Student: The target is chloroplastic thioredoxin M5 from rice (Oryza sativa subsp. japonica).

Target sequence: CSNVVDEVVVADEKNWDSMVLGSEAPVLVEFWAPWCGPCRMIAPVIDELAKEYVGKIKCCKVNTDDSPNIATNYGIRSIPTVLMFKNGEKKESVIGAVPKTTLATIIDKYVSS

Starting antibody Fv: VH: QVQLQESGPGLVKPSETLSLTCTVSGFSYKKYSDHWVRQAPGKGLEWLGVIMSSGFTMYNTPFTSRLTISVDTSKNQFSLKLSSVTAADTAVYYCARGKDVLMEHWGQGTLVTVSS VL: EIVLTQSPDFQSVTPKEKVTITCRASQSVFDDLHWYQQKPDQSPKLLIKHATELQSGIPSRFSGSGSGTDFTLTINSLEAEDAATYYCQQDFFPPFTFGQGTKLEIK

The predicted pose of the binder on its target:
């Protein structure tokens, strides 16, 4: 199967259900916007995690300027915010530009089980 | 050029809802932010919150349960509702708009007094 | 929350002199730091955006410098109409915050 991805993919209102909620792998989702300074800092961290956890998780990003309804539905009140999904359910929420190790610890909870 | 004007009641009773409207003219950017900022008499500026042109909102932490910022794009207006007010909410309220999250253009301000 | 601390709180100055006001952030805000002027009974007016960019219509005697945590507003030749309170403000990370203000008065 060639649907294993080592890059962060764009999730939007058109593909949210299939890309995130319907994913067999756990999904790490970053909420961001172009005007957000800390979002620029966390973006390379998310890129690194996508590569390090290839085959184990899917990494997505949602541009809140383009997809505000997704942000509203999940109560996103600040960016960046990172959510972890498994089996179509939100499992974790992390607000702010956190260290890579913080995100890795969260990811590790969901990849082995 | 770009003009912002606050409007609404200047006197509000404690426990009631403070409601203000800002009317904007002359602004042309598609990606912008609409902010409310207040200043208690003799005090500094306090950012209350913002609604982005996309509809995304962010509120200052003490106000998350009481504050609603909304837009009416057909009238070029955005609004503030602050519920359950006390004397501590007495301030001059400013609206502001700018490109992205910048507060480039400000209204003249309107004093709102909370008095029993 | 990112705290902005301005120095001094108050300064009495003579016209034609150079004035500097500093703003220190509790963590890096990169260049997402802006300066406002507020004259008595008026709304704030944006002077400097993104630490160093002069806003359109602002006299060239105003300038900004700095990045990260330490920022400076400079008025190179003070004029009487510059008597006002000056605020720094960050929009790097919510909640967006203002410094406590620096009041300039003319001797």
């Amino acid at each position: 199967c060639s649907n294993v991805v080592d890059e962060v993919v764009v999730a939007d209102e058109k593909n949210w259900d299939s890309m995130v909620l319907g994913s067999e792998a756990p999904v790490l989702v970053e909420f961001w916007a172009p005007w957000c300074g800390p979002c620029r800092m966390i973006a390379p961290v998310i890129d690194e995690l996508a590569k390090e956890y290839v085959g184990k998780i899917k990494c997505c990003k949602v541009n809140t300027d383009d997809s505000p309804n997704i942000a509203t539905n999940y109560g996103i009140r600040s960016i960046p915010t990172v959510l972890m999904f498994k089996n179509g359910e939100k499992k974790e929420s992390v607000i702010g530009a956190v260290p890579k190790t913080t995100l890795a610890t969260i990811i590790d909870k969901y990849v082995s089980s | 050029q770009v003009q912002l004007q606050e409007s609404g009641p200047g006197l509000v009773k404690p426990s009631e809802t403070l409601s203000l409207t800002c009317t904007v003219s002359g602004f042309s950017y598609k990606k912008y932010s609409d902010h409310w900022v207040r200043q208690a008499p003799g005090k500094g500026l306090e950012w209350l919150g913002v609604i982005m042109s996309s509809g995304f909102t962010m509120y200052n932490t003490p106000f998350t349960s009481r504050l609603t910022i909304s837009v009416d794009t057909s009238k070029n207006q955005f609004s503030l509702k602050l519920s359950s007010v006390t004397a501590a909410d007495t301030a001059v309220y400013y609206c502001a708009r700018g490109k992205d999250v910048l507060m480039e253009h400000w209204g003249q301000g309107t004093l709102v007094t909370v008095s029993s | 929350e990112i705290v902005l601390t301005q120095s001094p709180d108050f300064q009495s100055v003579t016209p034609k002199e150079k004035v500097t006001i500093t703003c220190r952030a509790s963590q890096s805000v990169f260049d997402d730091l802006h300066w406002y002027q507020q004259k008595p009974d008026q709304s704030p007016k944006l002077l400097i955006k993104h630490a160093t960019e002069l806003q359109s219509g602002i006299p060239s005697r105003f300038s900004g410098s700095g990045s990260g945590t330490d920022f400076t507003l400079t008025i190179n030749s003070l004029e009487a109409e510059d008597a006002a309170t000056y605020y720094c403000q960050q929009d790097f990370f919510p909640p967006f915050t203002f410094g406590q203000g620096t009041k300039l008065e003319i001797k």

Tutor: All structures and binding outcomes here are predictions, untested by experiment.

Student: Numbering each chain sequentially, the first mutant has VH Met52Arg, Phe56Gln and Val101Phe. All three original residues touch target Trp35, and VH Phe56 also meets target Ala71, Ile76 and Ile79. Should I prioritize it?

Tutor: No, predicted binding falls. No reliable pose emerges, but two polar replacements may disrupt the hydrophobic cover around the target's tryptophan.

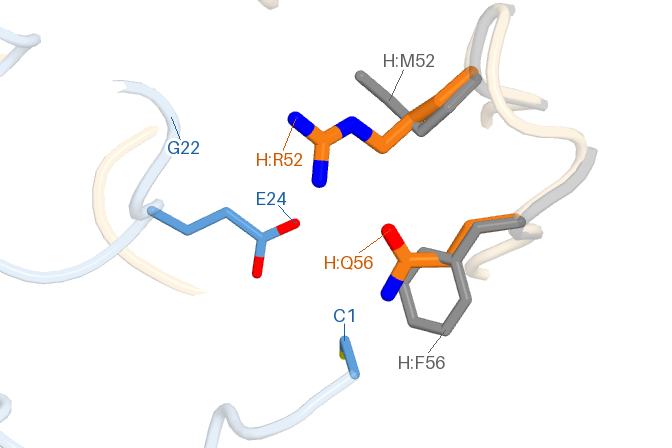
VH Phe56Gln and Met52Arg, with the old binder overlaid on the new pose, old side chains gray, new ones orange, and target Cys1, Gly22 and Glu24 blue. Each close-up shows one of several predicted models, with close polar atoms joined by dashes; the discussion ignores those that don't recur across predictions.

Student: Are VH Ser54Tyr and Phe56Leu with VL Phe93Tyr tolerated? VH Ser54 touches target Asp65, VH Phe56 covers that hydrophobic patch, and VL Phe93 meets target Pro38 and Gly96.

Tutor: No, affinity is predicted to drop. The binding geometry is uncertain, so crowding by the bulky tyrosine at VH 54 is only a guess.

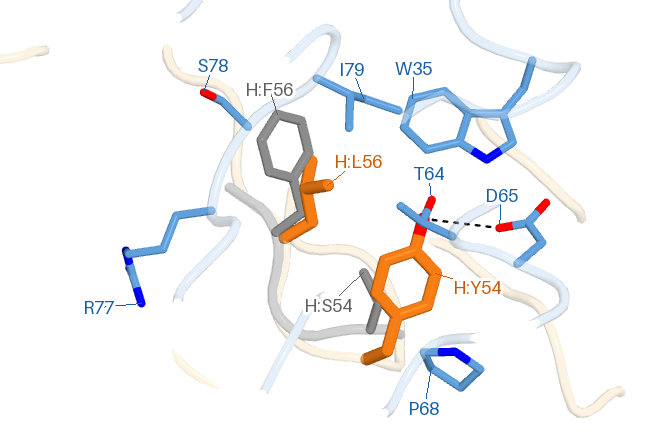
VH Phe56Leu and Ser54Tyr near target Trp35, Asp65 and Ile79, with the old binder overlaid on the new pose.

Student: Do VH Met58Ala and Asp100Asn with VL Phe93Glu improve or worsen binding? Both VH residues start against target Trp35, and the VL phenylalanine against target Pro38 and Gly96.

Tutor: They worsen it in the prediction. The new contacts are unclear, though alanine probably cannot replace methionine's long reach toward the tryptophan.

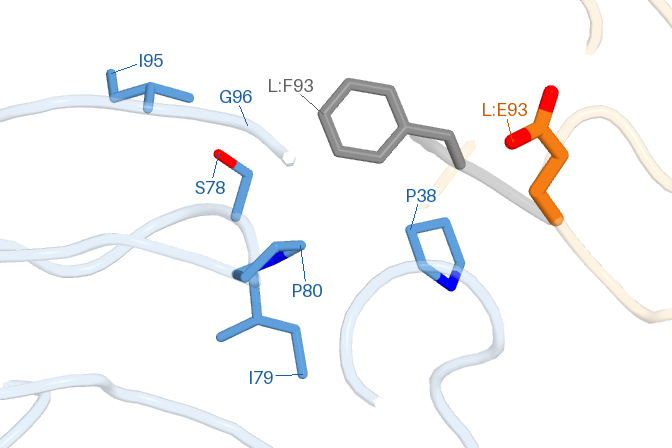
VL Phe93Glu with target Pro38, Pro80 and Gly96.

Student: Should VH Ser54His with VL Asp32Ser and Phe92Ser bind worse than the current lead, still the starting design? VH Ser54 contacts target Asp65, VL Asp32 grazes target Gly37 and Arg40, and VL Phe92 rests on target Gly37, Pro38 and Met41.

Tutor: Yes, it is expected to bind worse. It cannot be placed with confidence, but losing the ring at VL 92 plausibly leaves that target helix uncovered.

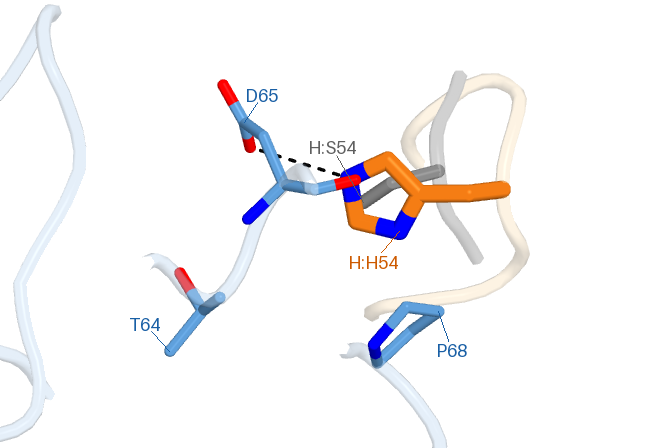
VH Ser54His with target Thr64, Asp65 and Pro68.

Student: Does VH Met52Arg with VL Asp91Ser and Phe93Asp deserve priority? The methionine touches target Trp35, VL Asp91 has no steady partner, and the phenylalanine meets target Pro38 and Gly96.

Tutor: Yes, predicted binding rises, and this becomes the current lead. VH Arg52 stays against target Trp35 and adds a salt bridge to target Asp65. VL Ser91 brushes the tryptophan, while VL Asp93 keeps target Pro38. VH Ser54 also reaches target Pro68, and the backbones of VL Phe92 and target Gly37 form a hydrogen bond. Arginine may suit an aromatic ring beside an acid, although it was not enough in the first mutant.

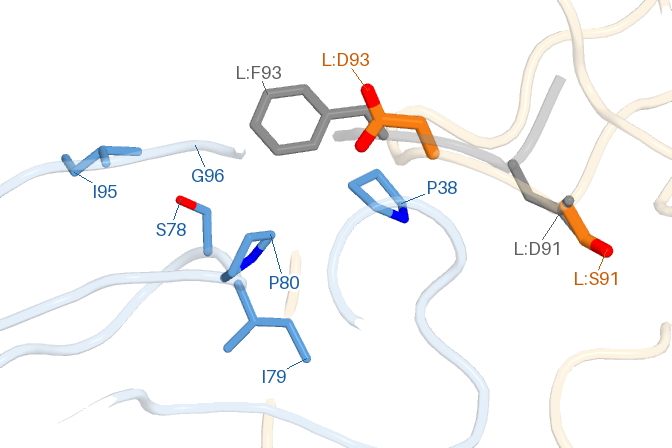
VL Phe93Asp and Asp91Ser with target Pro38, Ile79 and Gly96.

Student: Can the current lead take VL Phe30Leu and Asp31Lys without losing affinity? The phenylalanine lies against target Met41, and the aspartate makes no lasting contact.

Tutor: Yes, computed affinity is about unchanged, so the lead stays. VL Leu30 only grazes target Arg40, and VL Lys31 finds no partner. VH Phe56 trades target Ile76 for Arg77 and Ser78, while VH Ser54 leaves target Pro68. The ring at VL 30 seems dispensable.

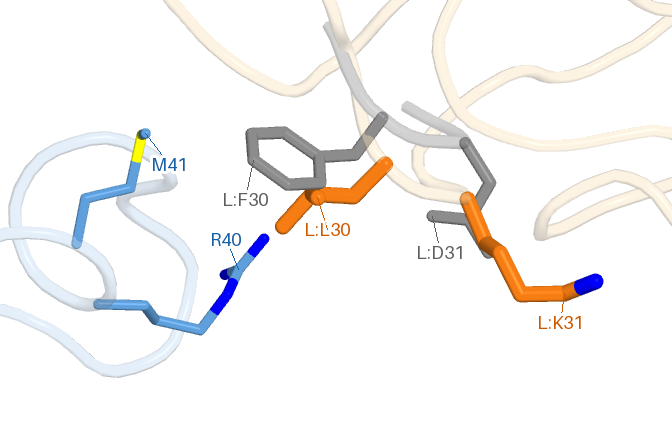
VL Phe30Leu and Asp31Lys with target Arg40 and Met41.

Student: Is binding better or worse with VH Arg52Gly, Met58Ala and Lys99Glu? The arginine and methionine touch target Trp35, the arginine also pairs with target Asp65, and the lysine has no steady contact.

Tutor: Far worse, by prediction, with no dependable pose. Glycine and alanine would remove the salt bridge and much of the packing around the tryptophan, which is the likely cause.

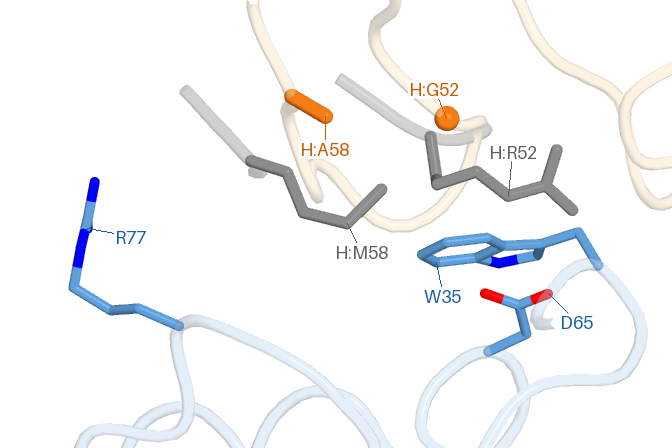
VH Arg52Gly and Met58Ala with target Trp35, Asp65 and Arg77.

Student: Would VH Phe56Leu with VL Phe92Met fall behind the current lead? There, the VH ring contacts target Trp35, Thr64, Ile76 and Ile79, and the VL ring covers target Gly37, Pro38 and Met41.

Tutor: Yes, far behind in predicted binding, and its placement is uncertain. Both replacements are hydrophobic, which suggests that shape matters at one or both sites.

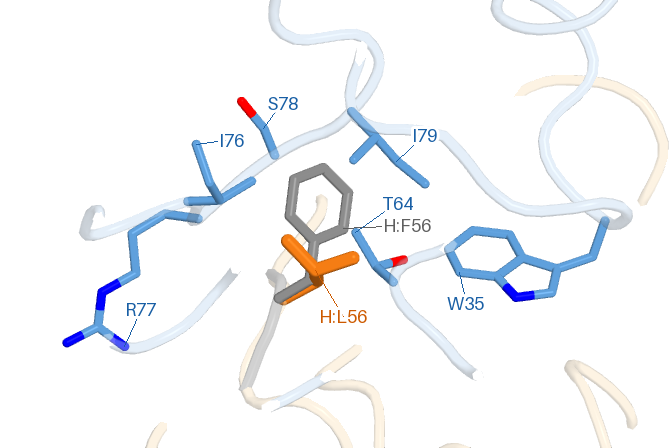
VH Phe56Leu near target Trp35, Ile76 and Ile79, with the old binder overlaid on the new pose.

Student: Should I favor making VH Phe56Met with Tyr59Glu? The phenylalanine has those same partners, while the tyrosine has no regular contact.

Tutor: There is no particular reason to: modelled binding is about the same, and neither change is kept. VH Met56 retains only target Trp35 and Thr64, and VH Ser54 loses target Pro68. However, target Arg77 gains a salt bridge from VH Glu59 and a hydrogen bond from the VH Thr57 backbone. These polar gains may offset the lost packing.

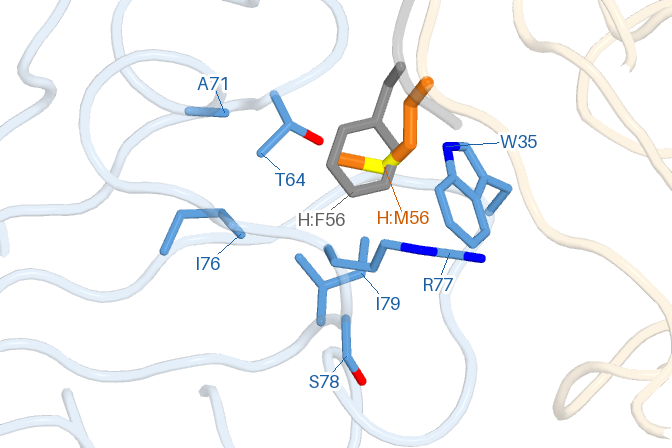
VH Phe56Met with target Trp35, Thr64, Ile76 and Ile79.

Student: Are VL Pro94Ser and Phe96Tyr tolerated? The proline has no stable contact, and the phenylalanine leans on target Trp35.

Tutor: Yes, and predicted affinity even improves, so both join the current lead. VL Ser94 has no steady partner either, and VL Tyr96 only skims the tryptophan. The contacts do not explain this gain.

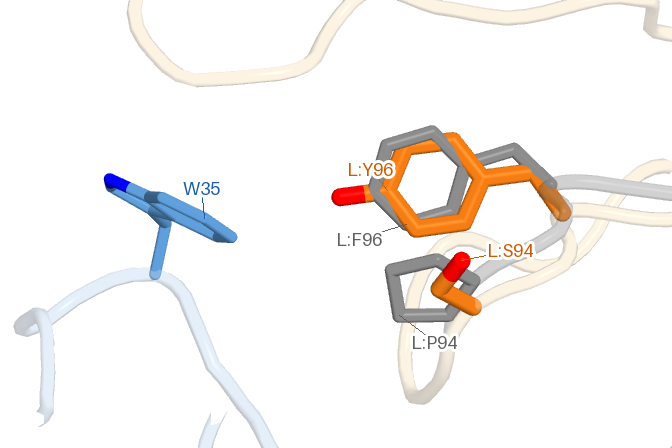
VL Phe96Tyr and Pro94Ser with target Trp35.

Student: Does VH Lys99Asp with VL Phe30Leu help or hurt? The lysine lacks a steady contact, and the phenylalanine touches target Met41.

Tutor: It helps predicted binding, and both changes carry forward. VH Asp99 makes no lasting contact, and VL Leu30 brushes target Arg40. That leucine appeared earlier in a neutral pair, so the charge reversal may contribute indirectly, but no mutant isolates it.

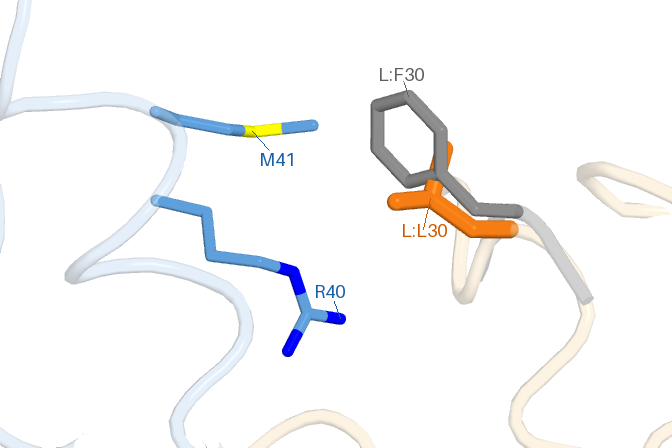
VL Phe30Leu with target Arg40 and Met41.

Student: Should I expect VH Arg52Gly, Phe56Gly and Met58Val to bind worse than the current lead? All three existing residues touch target Trp35. The arginine also bridges to target Asp65, and the phenylalanine reaches target Thr64, Ala71, Ile76 and Ile79.

Tutor: Yes, the prediction is far worse. There is no trustworthy pose, but two glycines and a shorter valine probably dismantle the tryptophan's enclosure.

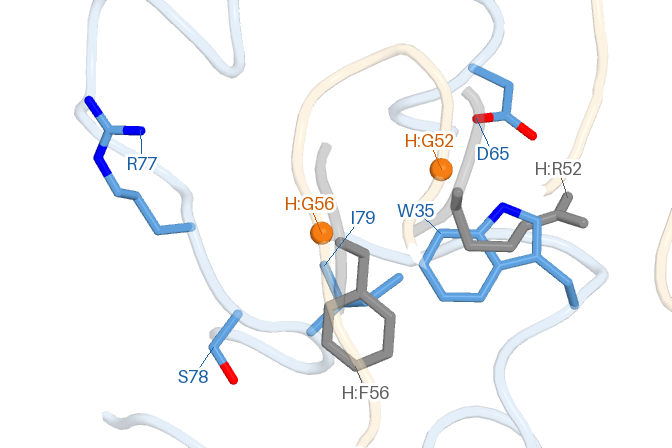
VH Phe56Gly and Arg52Gly near target Trp35, Asp65 and Ile79, with the old binder overlaid on the new pose.

Student: Are the reversions VH Arg52Met, VL Leu30Phe and VL Asp93Phe worth prioritizing? At present the arginine engages target Trp35 and Asp65, the leucine grazes target Arg40, and the aspartate touches target Pro38.

Tutor: No, predicted binding falls sharply. VH Met52 keeps target Trp35, VL Phe30 regains target Met41, and VL Phe93 covers target Pro38, Pro80 and Gly96. VH Asp100 also meets the tryptophan. Target Asp65 gains a salt bridge from VH Lys31 but loses the arginine's, along with its hydrogen bond from VH Ser54. VL Asp32 loses a salt bridge to target Arg40, and VL Phe92 its backbone hydrogen bond. Extra packing apparently cannot replace that polar network.

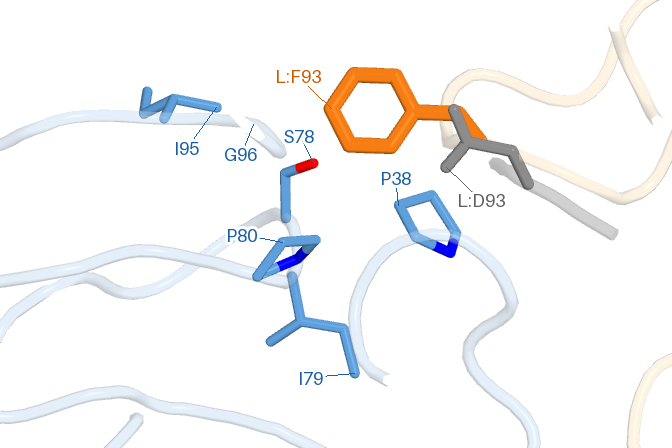
VL Asp93Phe with target Pro38, Pro80 and Gly96.

Student: Does affinity survive VH Met58Lys with VL Ser91Asp? The methionine rests against target Trp35, which the serine only brushes.

Tutor: No, much of the predicted affinity is lost. VH Lys58 leaves the tryptophan and hydrogen-bonds to target Ser78, while VL Asp91 still grazes target Trp35. VH Ser54 loses target Asp65, VH Phe56 shifts from target Thr64 toward Arg77 and Ser78, and VH Lys31 pairs with target Asp66. Either new charge might unsettle the fit around the tryptophan.

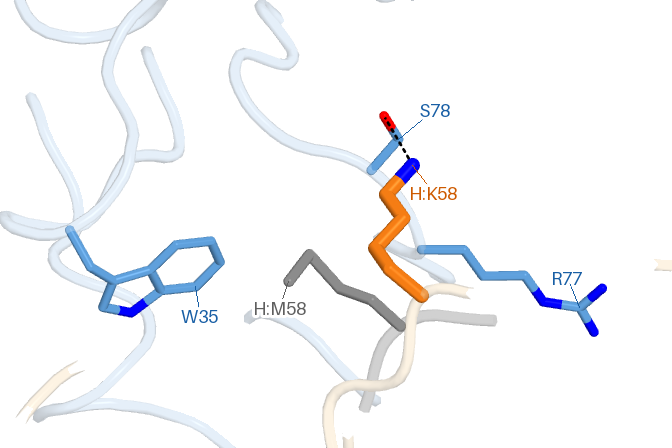
VH Met58Lys with target Trp35, Arg77 and Ser78.

Student: Which design is best overall?

Tutor: The one carrying VH Met52Arg and Lys99Asp with VL Phe30Leu, Asp91Ser, Phe93Asp, Pro94Ser and Phe96Tyr. It is predicted to bind far better than the start, with moderate confidence in its interface.

Final sequence: VH: QVQLQESGPGLVKPSETLSLTCTVSGFSYKKYSDHWVRQAPGKGLEWLGVIRSSGFTMYNTPFTSRLTISVDTSKNQFSLKLSSVTAADTAVYYCARGDDVLMEHWGQGTLVTVSS VL: EIVLTQSPDFQSVTPKEKVTITCRASQSVLDDLHWYQQKPDQSPKLLIKHATELQSGIPSRFSGSGSGTDFTLTINSLEAEDAATYYCQQSFDSPYTFGQGTKLEIK

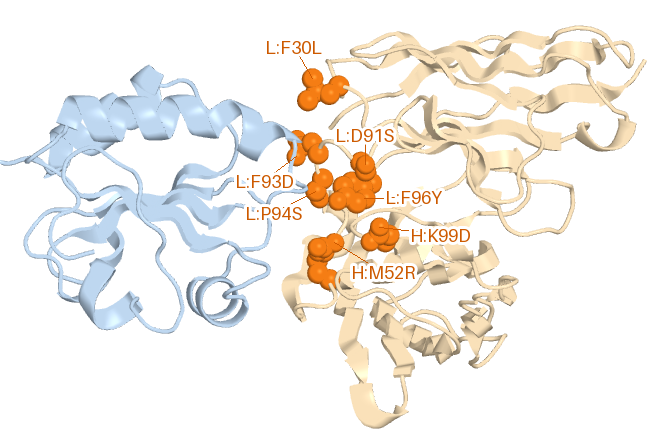
The whole final complex, with the target pale blue, the binder pale orange and side chains that differ from the start as orange spheres.

Student: What does this target want from a binder?

Tutor: The predictions favor surrounding target Trp35 with VH Arg52, Phe56, Met58 and Val101. That means a long positive side chain at VH 52 that also reaches target Asp65, an aromatic ring at VH 56 extending to target Ile76 and Ile79, and nonpolar side chains at the other two. Nearby, the small VH Ser54 donates a hydrogen bond to target Asp65.

Along the target helix from Gly37 to Met41, they favor an aromatic VL Phe92 with its backbone hydrogen bond, an acidic VL Asp32 facing target Arg40, and a compact VL Asp93 against target Pro38.

They argue against stripping side chains from around the tryptophan, giving up the ring at VL 92, or trading the polar network for more hydrophobic contact. Replacing VH Phe56 holds level only with methionine, alongside new bonds to target Arg77. Since every mutant combines changes, each single-position preference remains an inference.